# Fitting a nanobody to a helical toxin surface

How does a binder cover greasy side chains without stranding the charges beside them? That is the problem on this helical face of a RelE/ParE family toxin from Campylobacter ureolyticus, where leucines and aromatic rings lie among acidic, basic and polar groups.

Target sequence: MIIYSSRFYKELENITAFILKDSQQRALKFSDELFLKIENIPNHPLAYPEYKDNEFIRKLIYKKYVIPFEILKDDIYILGIFKNNLWSK

Starting nanobody: QVQLQESGGGLVQAGGSLRLSCAASGTFFKSLSMGWYRQAPGKEREFVAAIIIGGFLIYADSVKGRFTISRDNAKNTVYLQMNSLKPEDTAVYYCAVWELNLDTGEVEEYWGQGTQVTVSS

This is the structural model for those sequences.
Amino acid sequence: MIIYSSRFYKELENITAFILKDSQQRALKFSDELFLKIENIPNHPLAYPEYKDNEFIRKLIYKKYVIPFEILKDDIYILGIFKNNLWSK
Amino acid sequence: QVQLQESGGGLVQAGGSLRLSCAASGTFFKSLSMGWYRQAPGKEREFVAAIIIGGFLIYADSVKGRFTISRDNAKNTVYLQMNSLKPEDTAVYYCAVWELNLDTGEVEEYWGQGTQVTVSS
């Protein structure tokens, strides 16, 4: 099961608001594509690279954004979305 | 294929409220993005609000804070609660559903026939 943090939603809202200033079509497609890629994580969760200093946190990279996530038992916890590697541990 | 039926449009005075509904029926996929667009006379169709697969909400700046999109997954129905209506909100409102094919990058989309919203001053 995939569980989205409130932090992820807040950060995504900021990103999509920025894209919307340029193109609504791009913002919608970005969001659709992002969620479809996240929904693929459970298929091969260990195929994703580890996030730097935290060997328990893995990352999905999408269009220069990093989506850190955690695997707890059979659940995937989506922790955030950041443009560069500024996610705080 | 997917068939869409909008309802809830009508005539309302400025400052009033309306709630639009859009029921999706027919053959459709488990996860669909759904949304609302509008077209005023002499203008191009513009985006209003969407609920993306996964439940993420996106609003056009012109309606943010006044309109609320929601979805009843059991009924495959999307709603648009429109508060603090202005004459500028007068338009035909169209429901849309779409699905992105991640492999091809193509978007398959379906549109309703529209419902008229008229806001008098």
């Amino acid at each position: 099961m995939i569980i989205y943090s409130s932090r992820f939603y807040k950060e995504l809202e900021n990103i999509t608001a920025f894209i919307l200033k340029d193109s609504q079509q791009r913002a919608l497609k970005f969001s659709d594509e992002l969620f479809l890629k996240i929904e693929n994580i459970p298929n091969h969760p260990l195929a994703y690279p580890e996030y730097k200093d935290n060997e328990f946190i893995r990352k999905l990279i999408y269009k220069k954004y990093v989506i850190p996530f955690e695997i707890l038992k059979d659940d995937i916890y989506i922790l955030g979305i950041f443009k560069n590697n500024l996610w705080s541990k | 294929q997917v068939q869409l039926q909008e309802s809830g449009g009508g005539l309302v005075q400025a400052g009033g409220s309306l709630r639009l509904s859009c029921a999706a029926s027919g053959t459709f996929f488990k996860s669909l993005s759904m949304g609302w667009y509008r077209q005023a006379p002499g203008k191009e169709r513009e985006f209003v609000a969407a609920i993306i697969i996964g439940g993420f909400l996106i609003y056009a700046d012109s309606v943010k804070g006044r309109f609320t999109i929601s979805r009843d997954n059991a009924k495959n129905t999307v709603y648009l609660q429109m508060n603090s209506l202005k004459p500028e909100d007068t338009a035909v409102y169209y429901c849309a559903v779409w699905e992105l094919n991640l492999d091809t990058g193509e978007v398959e989309e379906y549109w309703g026939q529209g419902t008229q919203v008229t806001v008098s001053s």

None of these binders has been made or tested; structures and outcomes alike are computed. Numbering is sequential along each chain, not by an antibody scheme. Every replacement is in the binder, and each variant is built on and compared with the reference, the best design so far.

## Leu100→Val/Leu102→Arg/Gly105→Asn

In CDR3, both leucines touch target Glu33 and Leu36, and the Gly105 backbone hydrogen-bonds to target Lys29. Keep or toss these replacements?

Result: Toss; predicted binding worsens greatly. Val100 retains only target Asp32, Arg102 only Leu36, and the backbone bond disappears. Thinner coverage of the helix probably contributes.

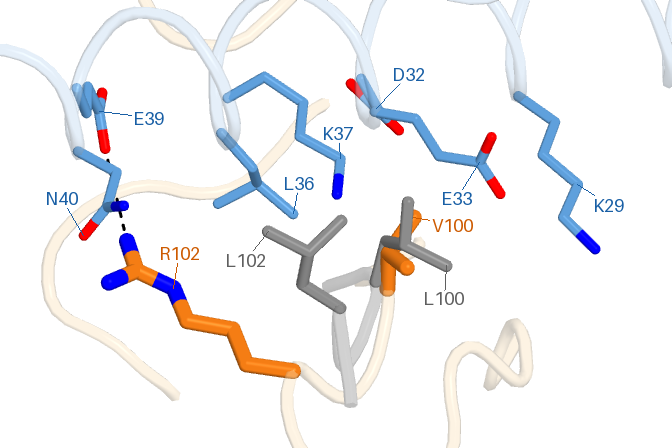
Leu100→Val/Leu102→Arg near target Asp32, Glu33 and Leu36, with old side chains gray, new ones orange and target residues blue. Only one of the repeated predictions is pictured each time, with dashes for its possible hydrogen bonds; the text counts only contacts that most of the models share.

## Ser33→Thr

Ser33 in CDR1 hydrogen-bonds to target Asp32. Is an added methyl group likely to harm binding?

Result: Yes, it is predicted to be harmful. Thr33 keeps the bond, but binder Trp98 loses its own to the same aspartate, suggesting crowding.

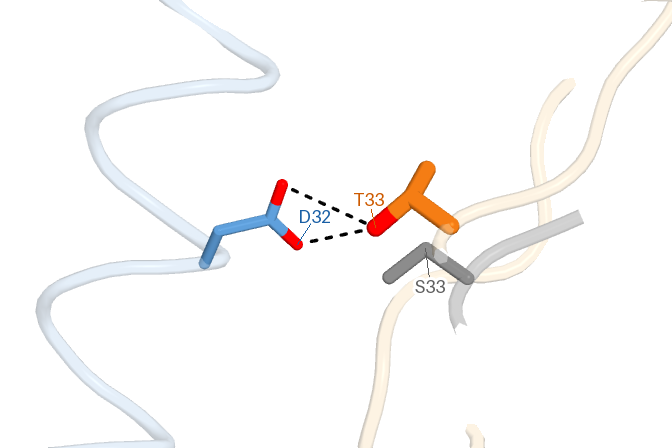
Ser33→Thr beside target Asp32.

## Ser31→Asn/Asp103→Ala/Val107→Leu

None of these binder residues steadily touches the target. Should we expect the replacements to enhance or reduce affinity?

Result: They are expected to enhance it, and this becomes the reference. Leu107 reaches target Leu28 and Lys29, binder Glu106 forms a salt bridge with that lysine, and binder Glu109 hydrogen-bonds to target Gln25. Leucine's reach may help, though no replacement is isolated.

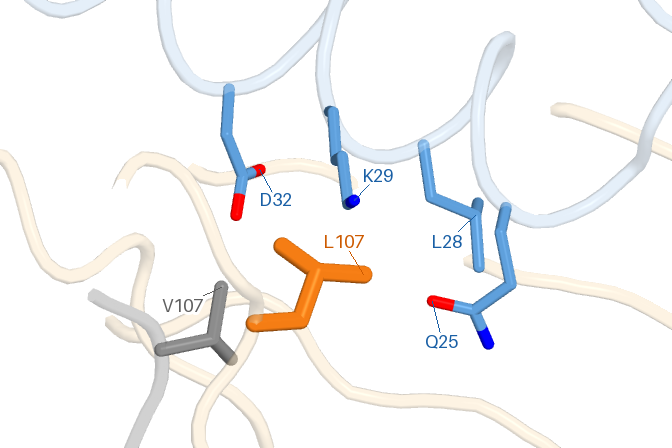
Val107→Leu near target Gln25, Leu28 and Lys29.

## Ile52→Asn

Ile52 in CDR2 rests against target Ser31 and Phe35. If we swap in asparagine, does the binder hold on any differently?

Result: Yes, it is predicted to hold better, and Asn52 carries forward. It hydrogen-bonds to the side chain and backbone of target Ser31. Satisfying these polar groups apparently outweighs losses elsewhere, including the salt bridge.

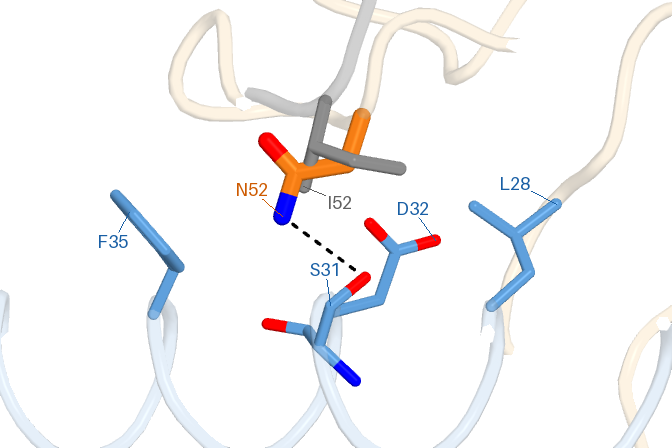
Ile52→Asn near target Ser31, Asp32 and Phe35.

## Ala50→Gly/Asn52→Leu/Ile53→Pro/Leu100→Ile

Ala50 grazes target Leu28, Asn52 bonds to target Ser31, and Ile53 and Leu100 both touch target Asp32. Does this variant match, exceed or fall short of the reference?

Result: Its predicted binding falls short. Ile100 gains contacts, but Leu52 cannot reproduce the asparagine's hydrogen bonds, and proline lacks the backbone NH to maintain Ile53's bond to target Asp32. Those losses plausibly dominate.

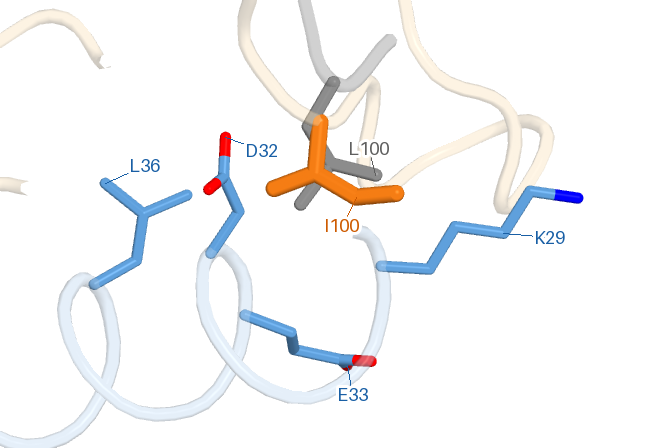
Leu100→Ile near target Lys29, Asp32, Glu33 and Leu36.

## Ile53→Tyr/Gly54→Leu/Trp98→Ile

Ile53 lies against target Asp32, Phe35 and Leu36, Gly54 skims that phenylalanine, and Trp98 covers target Leu28. For binding, keep or toss?

Result: Toss; modelled binding is far worse. Leu54 reaches target Tyr4 and Phe35, but Tyr53 and Ile98 make only glancing contact, and binder Asn52 loses its hydrogen bonds. Added bulk may displace CDR2 while the smaller Ile98 leaves a gap.

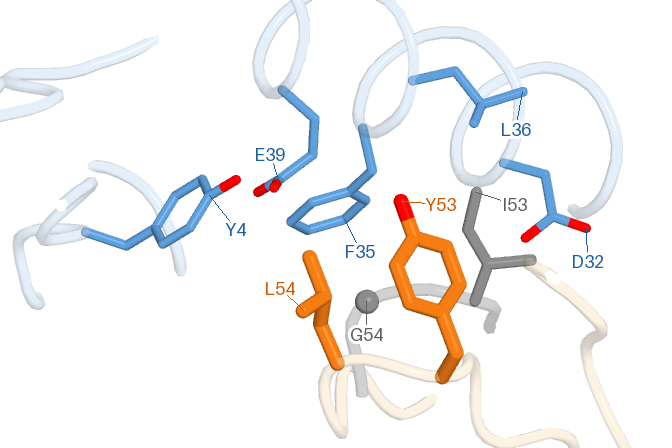
Ile53→Tyr/Gly54→Leu near target Tyr4, Phe35 and Leu36.

## Ile53→Val/Leu100→Gln/Gly105→Leu

The backbones of Ile53 and Gly105 bond to target Asp32 and Lys29 respectively, while Leu100 touches target Asp32 and Glu33. Are these replacements likely to be harmful?

Result: Yes, predicted binding drops. Val53 keeps its bond but leaves target Phe35 and Leu36, Gln100 hardly engages, and Leu105 loses the backbone bond. Several losses probably add up.

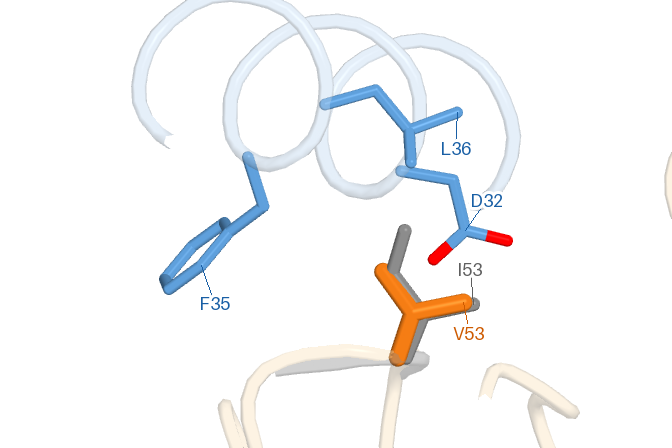
Ile53→Val near target Asp32, Phe35 and Leu36.

## Ile53→Tyr/Gly54→Asn/Trp98→Ile/Glu109→Asn

Ile53 and Gly54 sit by target Phe35, Trp98 meets target Leu28, and Glu109 bonds to target Gln25. Is this set affinity-enhancing or affinity-reducing?

Result: It is expected to be strongly reducing. Asn54 bonds to target Glu39 and Ile98 still meets target Leu28, but Tyr53 scarcely makes contact, and binder positions 52 and 109 lose their hydrogen bonds. CDR2 may again be displaced.

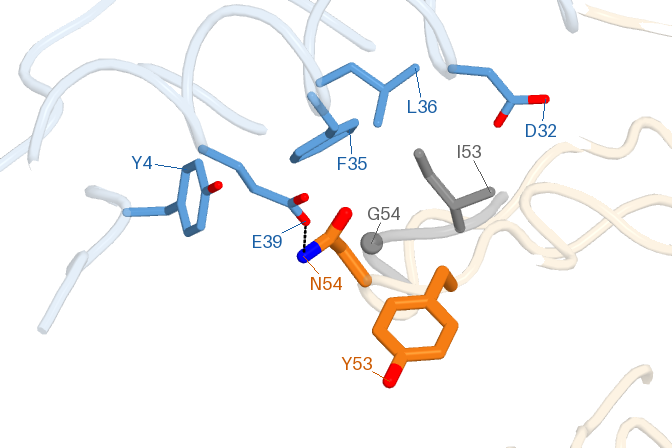
Ile53→Tyr/Gly54→Asn near target Phe35 and Glu39.

## Phe28→Ile/Ile53→His/Phe56→Tyr/Glu99→Arg

Phe56 nestles among target Tyr9, Leu12, Glu13, Thr16 and Phe35, and Ile53 spans target Asp32, Phe35 and Leu36. Binder Phe28 and Glu99 make no lasting contact. Does swapping these change the binder's hold?

Result: Yes, the modelled hold improves, and all four replacements enter the reference. Tyr56 hydrogen-bonds to target Thr16 and the backbone of Leu12 and Glu13, while His53 bonds to target Glu39. Adding polar bonds while preserving most packing is a plausible explanation, although binder Asn52 loses its bonds and credit cannot be divided.

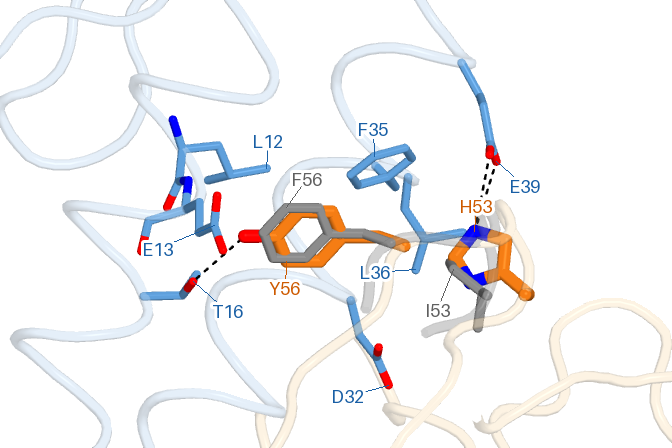
Phe56→Tyr/Ile53→His near target Leu12, Glu13, Thr16 and Glu39.

## Asn52→His/Gly54→Met/Trp98→Val/Leu102→Lys

Asn52 and Gly54 now only brush target Phe35. Trp98 covers target Leu28 and bonds to Asp32, and Leu102 meets target Leu36. Does the variant retain, exceed or fall short of the reference's binding?

Result: It falls far short in the prediction. No reliable bound arrangement emerges, so contacts cannot explain the loss.

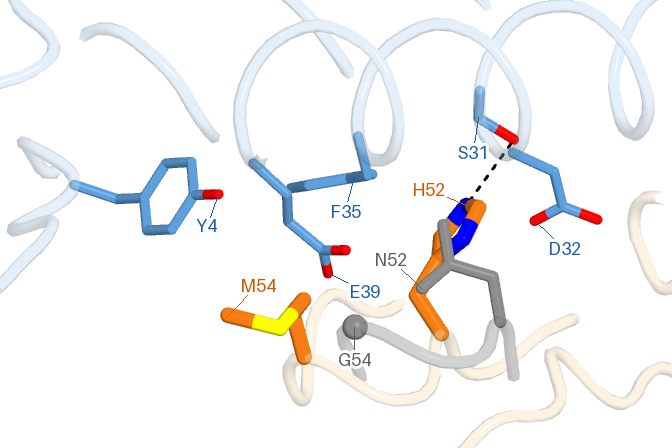
Asn52→His/Gly54→Met with target Ser31, Phe35 and Glu39.

## Ser33→Asn/Asn52→Leu/Tyr56→Arg/Tyr59→Leu

Ser33 bonds to target Asp32 and Tyr56 to target Thr16, while Asn52 and Tyr59 lightly touch target Ser31 and Leu20 respectively. Keep or toss?

Result: Toss; computed binding worsens sharply. The binder cannot be placed with confidence, so blaming disruption at its positions 33 and 56 remains conjecture.

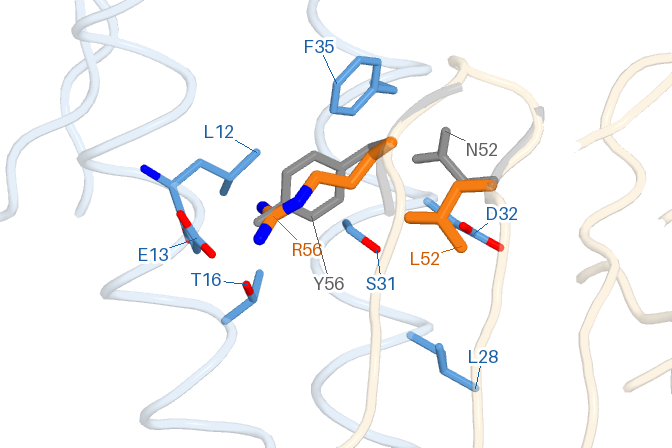
Tyr56→Arg/Asn52→Leu, overlaid on the reference's pose, near target Thr16, Ser31 and Phe35.

## Asn52→Ser/Tyr56→Glu/Leu107→Asn

Asn52 grazes target Ser31, Tyr56 sits among target Tyr9, Leu12 and Phe35, and Leu107 covers target Leu28 and Lys29. Is this set likely to hurt binding?

Result: Yes, the predicted harm is large. Ser52 and Glu56 both bond to target Ser31, but Glu56 loses target Tyr9 and the backbone bonds, and Asn107 gives up the leucine's packing. New hydrogen bonds apparently cannot repay those losses.

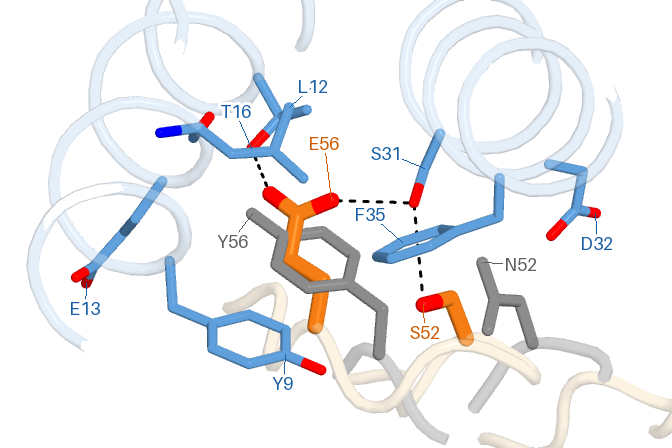
Tyr56→Glu/Asn52→Ser near target Tyr9, Thr16, Ser31 and Phe35.

## Leu102→Met

Leu102 leans on target Leu36. Should methionine enhance or reduce affinity?

Result: It is expected to do neither, and the reference stands. Met102 touches target Leu36 and Glu33, suggesting that a flexible hydrophobic chain does much the same job.

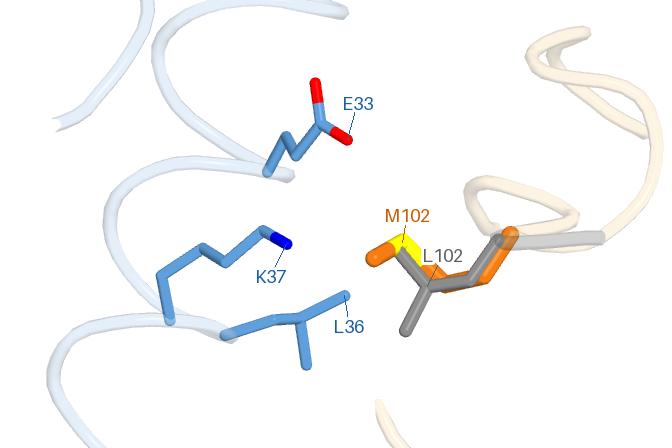
Leu102→Met near target Glu33, Leu36 and Lys37.

## Asn52→Gly/Trp98→Phe/Leu100→Trp/Glu106→Lys

Asn52, Trp98 and Leu100 surround target Asp32, and Glu106 again pairs with target Lys29. With these swapped, does the binder hold on differently?

Result: Yes, it is predicted to hold far less well. Trp100 finds target Leu28 and Lys29, but Phe98 cannot hydrogen-bond to the aspartate, Gly52 offers little, and Lys106 forfeits the salt bridge. Leaving target charges with fewer partners is probably costly.

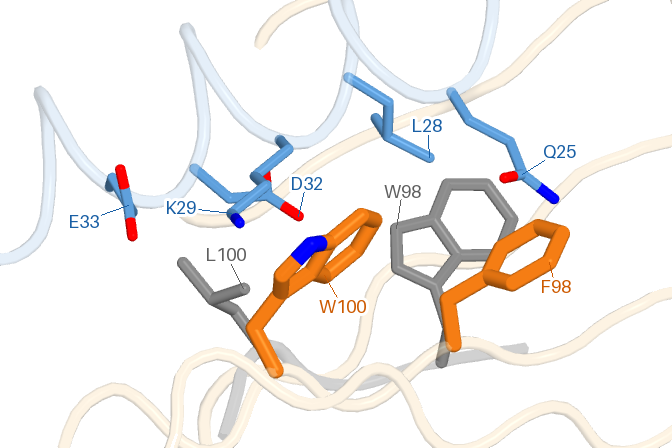
Leu100→Trp/Trp98→Phe near target Leu28, Lys29 and Asp32.

## Asn31→Gln/Tyr56→Leu/Leu102→Ile

Asn31 and Leu102 touch target Leu36, and Tyr56 bonds to target Leu12, Glu13 and Thr16. Does this variant equal, surpass or trail the reference?

Result: It trails in predicted binding. Ile102 keeps its contact, Gln31 disengages, and Leu56 occupies the tyrosine's patch without hydrogen bonds. Packing alone may be a poorer match there.

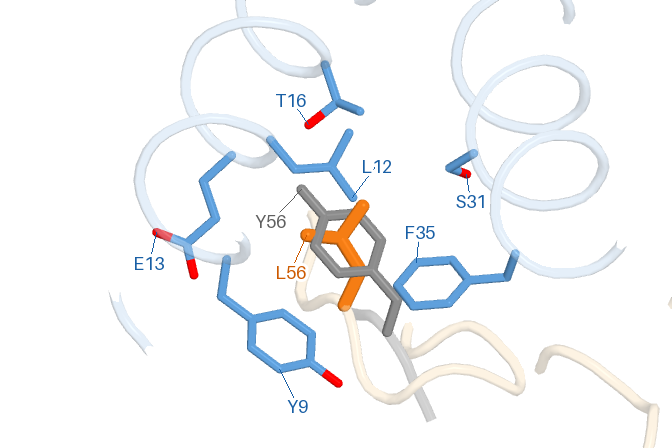
Tyr56→Leu near target Leu12, Glu13, Thr16 and Phe35.

## Leu107→Ile

Leu107 lies across target Leu28 and Lys29. Keep or toss its isomer?

Result: Either; predicted binding is about the same, so the reference keeps leucine. Ile107 retains only target Lys29 and the salt bridge goes, but added packing by binder Ile58 and Leu100 may compensate.

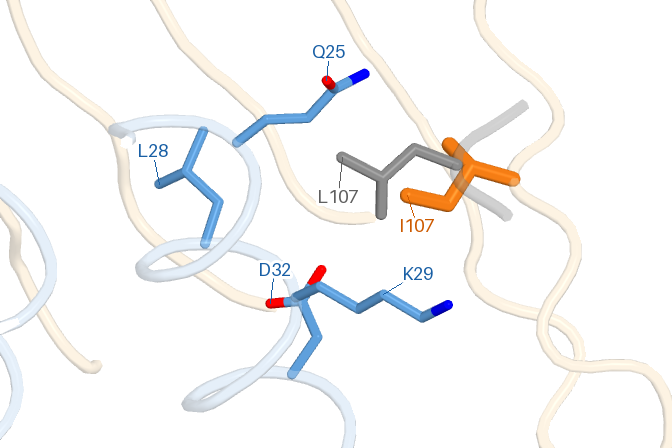
Leu107→Ile near target Leu28 and Lys29.

## Asn52→His

Asn52 makes only faint contact with target Ser31, Asp32 and Phe35. Is histidine likely to be harmful?

Result: Yes, predicted binding is far worse. His52 presses against target Asp32 and Phe35, while binder His53 loses its packing against target Asp32 and Leu36. The ring seems to gain contact at its neighbor's expense.

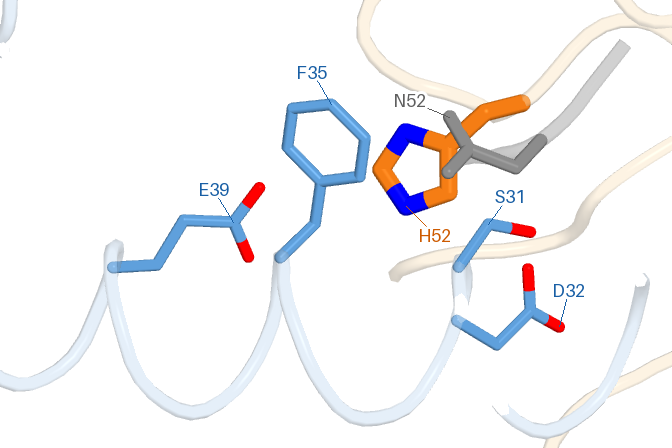
Asn52→His near target Ser31, Asp32 and Phe35.

## What this target asks of a binder

The best design carries Phe28→Ile/Ser31→Asn/Ile52→Asn/Ile53→His/Phe56→Tyr/Glu99→Arg/Asp103→Ala/Val107→Leu. Its predicted binding is far better than the starting nanobody's, and its interface is modelled with confidence.

Final sequence: QVQLQESGGGLVQAGGSLRLSCAASGTIFKNLSMGWYRQAPGKEREFVAAINHGGYLIYADSVKGRFTISRDNAKNTVYLQMNSLKPEDTAVYYCAVWRLNLATGELEEYWGQGTQVTVSS

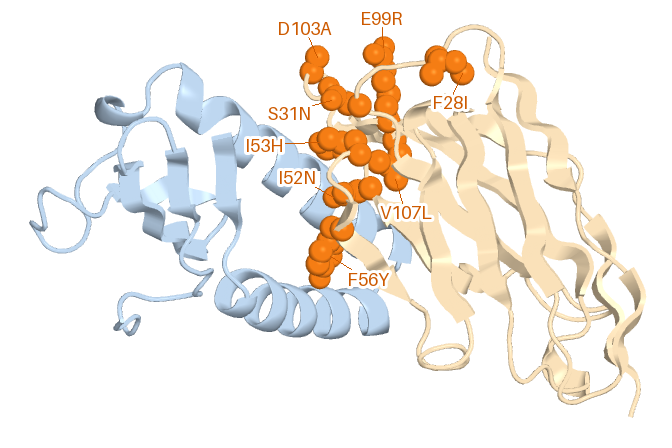
The whole final complex, with the target pale blue, the binder pale orange and side chains that differ from the start as orange spheres.

The predictions favor rings that both pack and hydrogen-bond: Tyr56 at target Leu12, Thr16 and Phe35, His53 at target Leu36 and Glu39, and Trp98 at target Leu28 and Asp32. These preferences are inferred from combined replacements. Single replacements support serine over threonine at binder position 33, facing target Asp32, and asparagine over isoleucine or histidine at position 52.

Around that core, the models favor hydrophobic cover from binder Phe47, Ile58, Leu100, Leu102 and Leu107, with methionine tolerated at 102 and isoleucine at 107. Binder Gly105 and Glu106 engage target Lys29, although the salt bridge appears dispensable.

The predictions argue against combinations that enlarge binder Gly54 or Gly105, shrink Trp98 or remove the ring at 56. They also counsel caution with any new contact that costs a neighboring residue its own.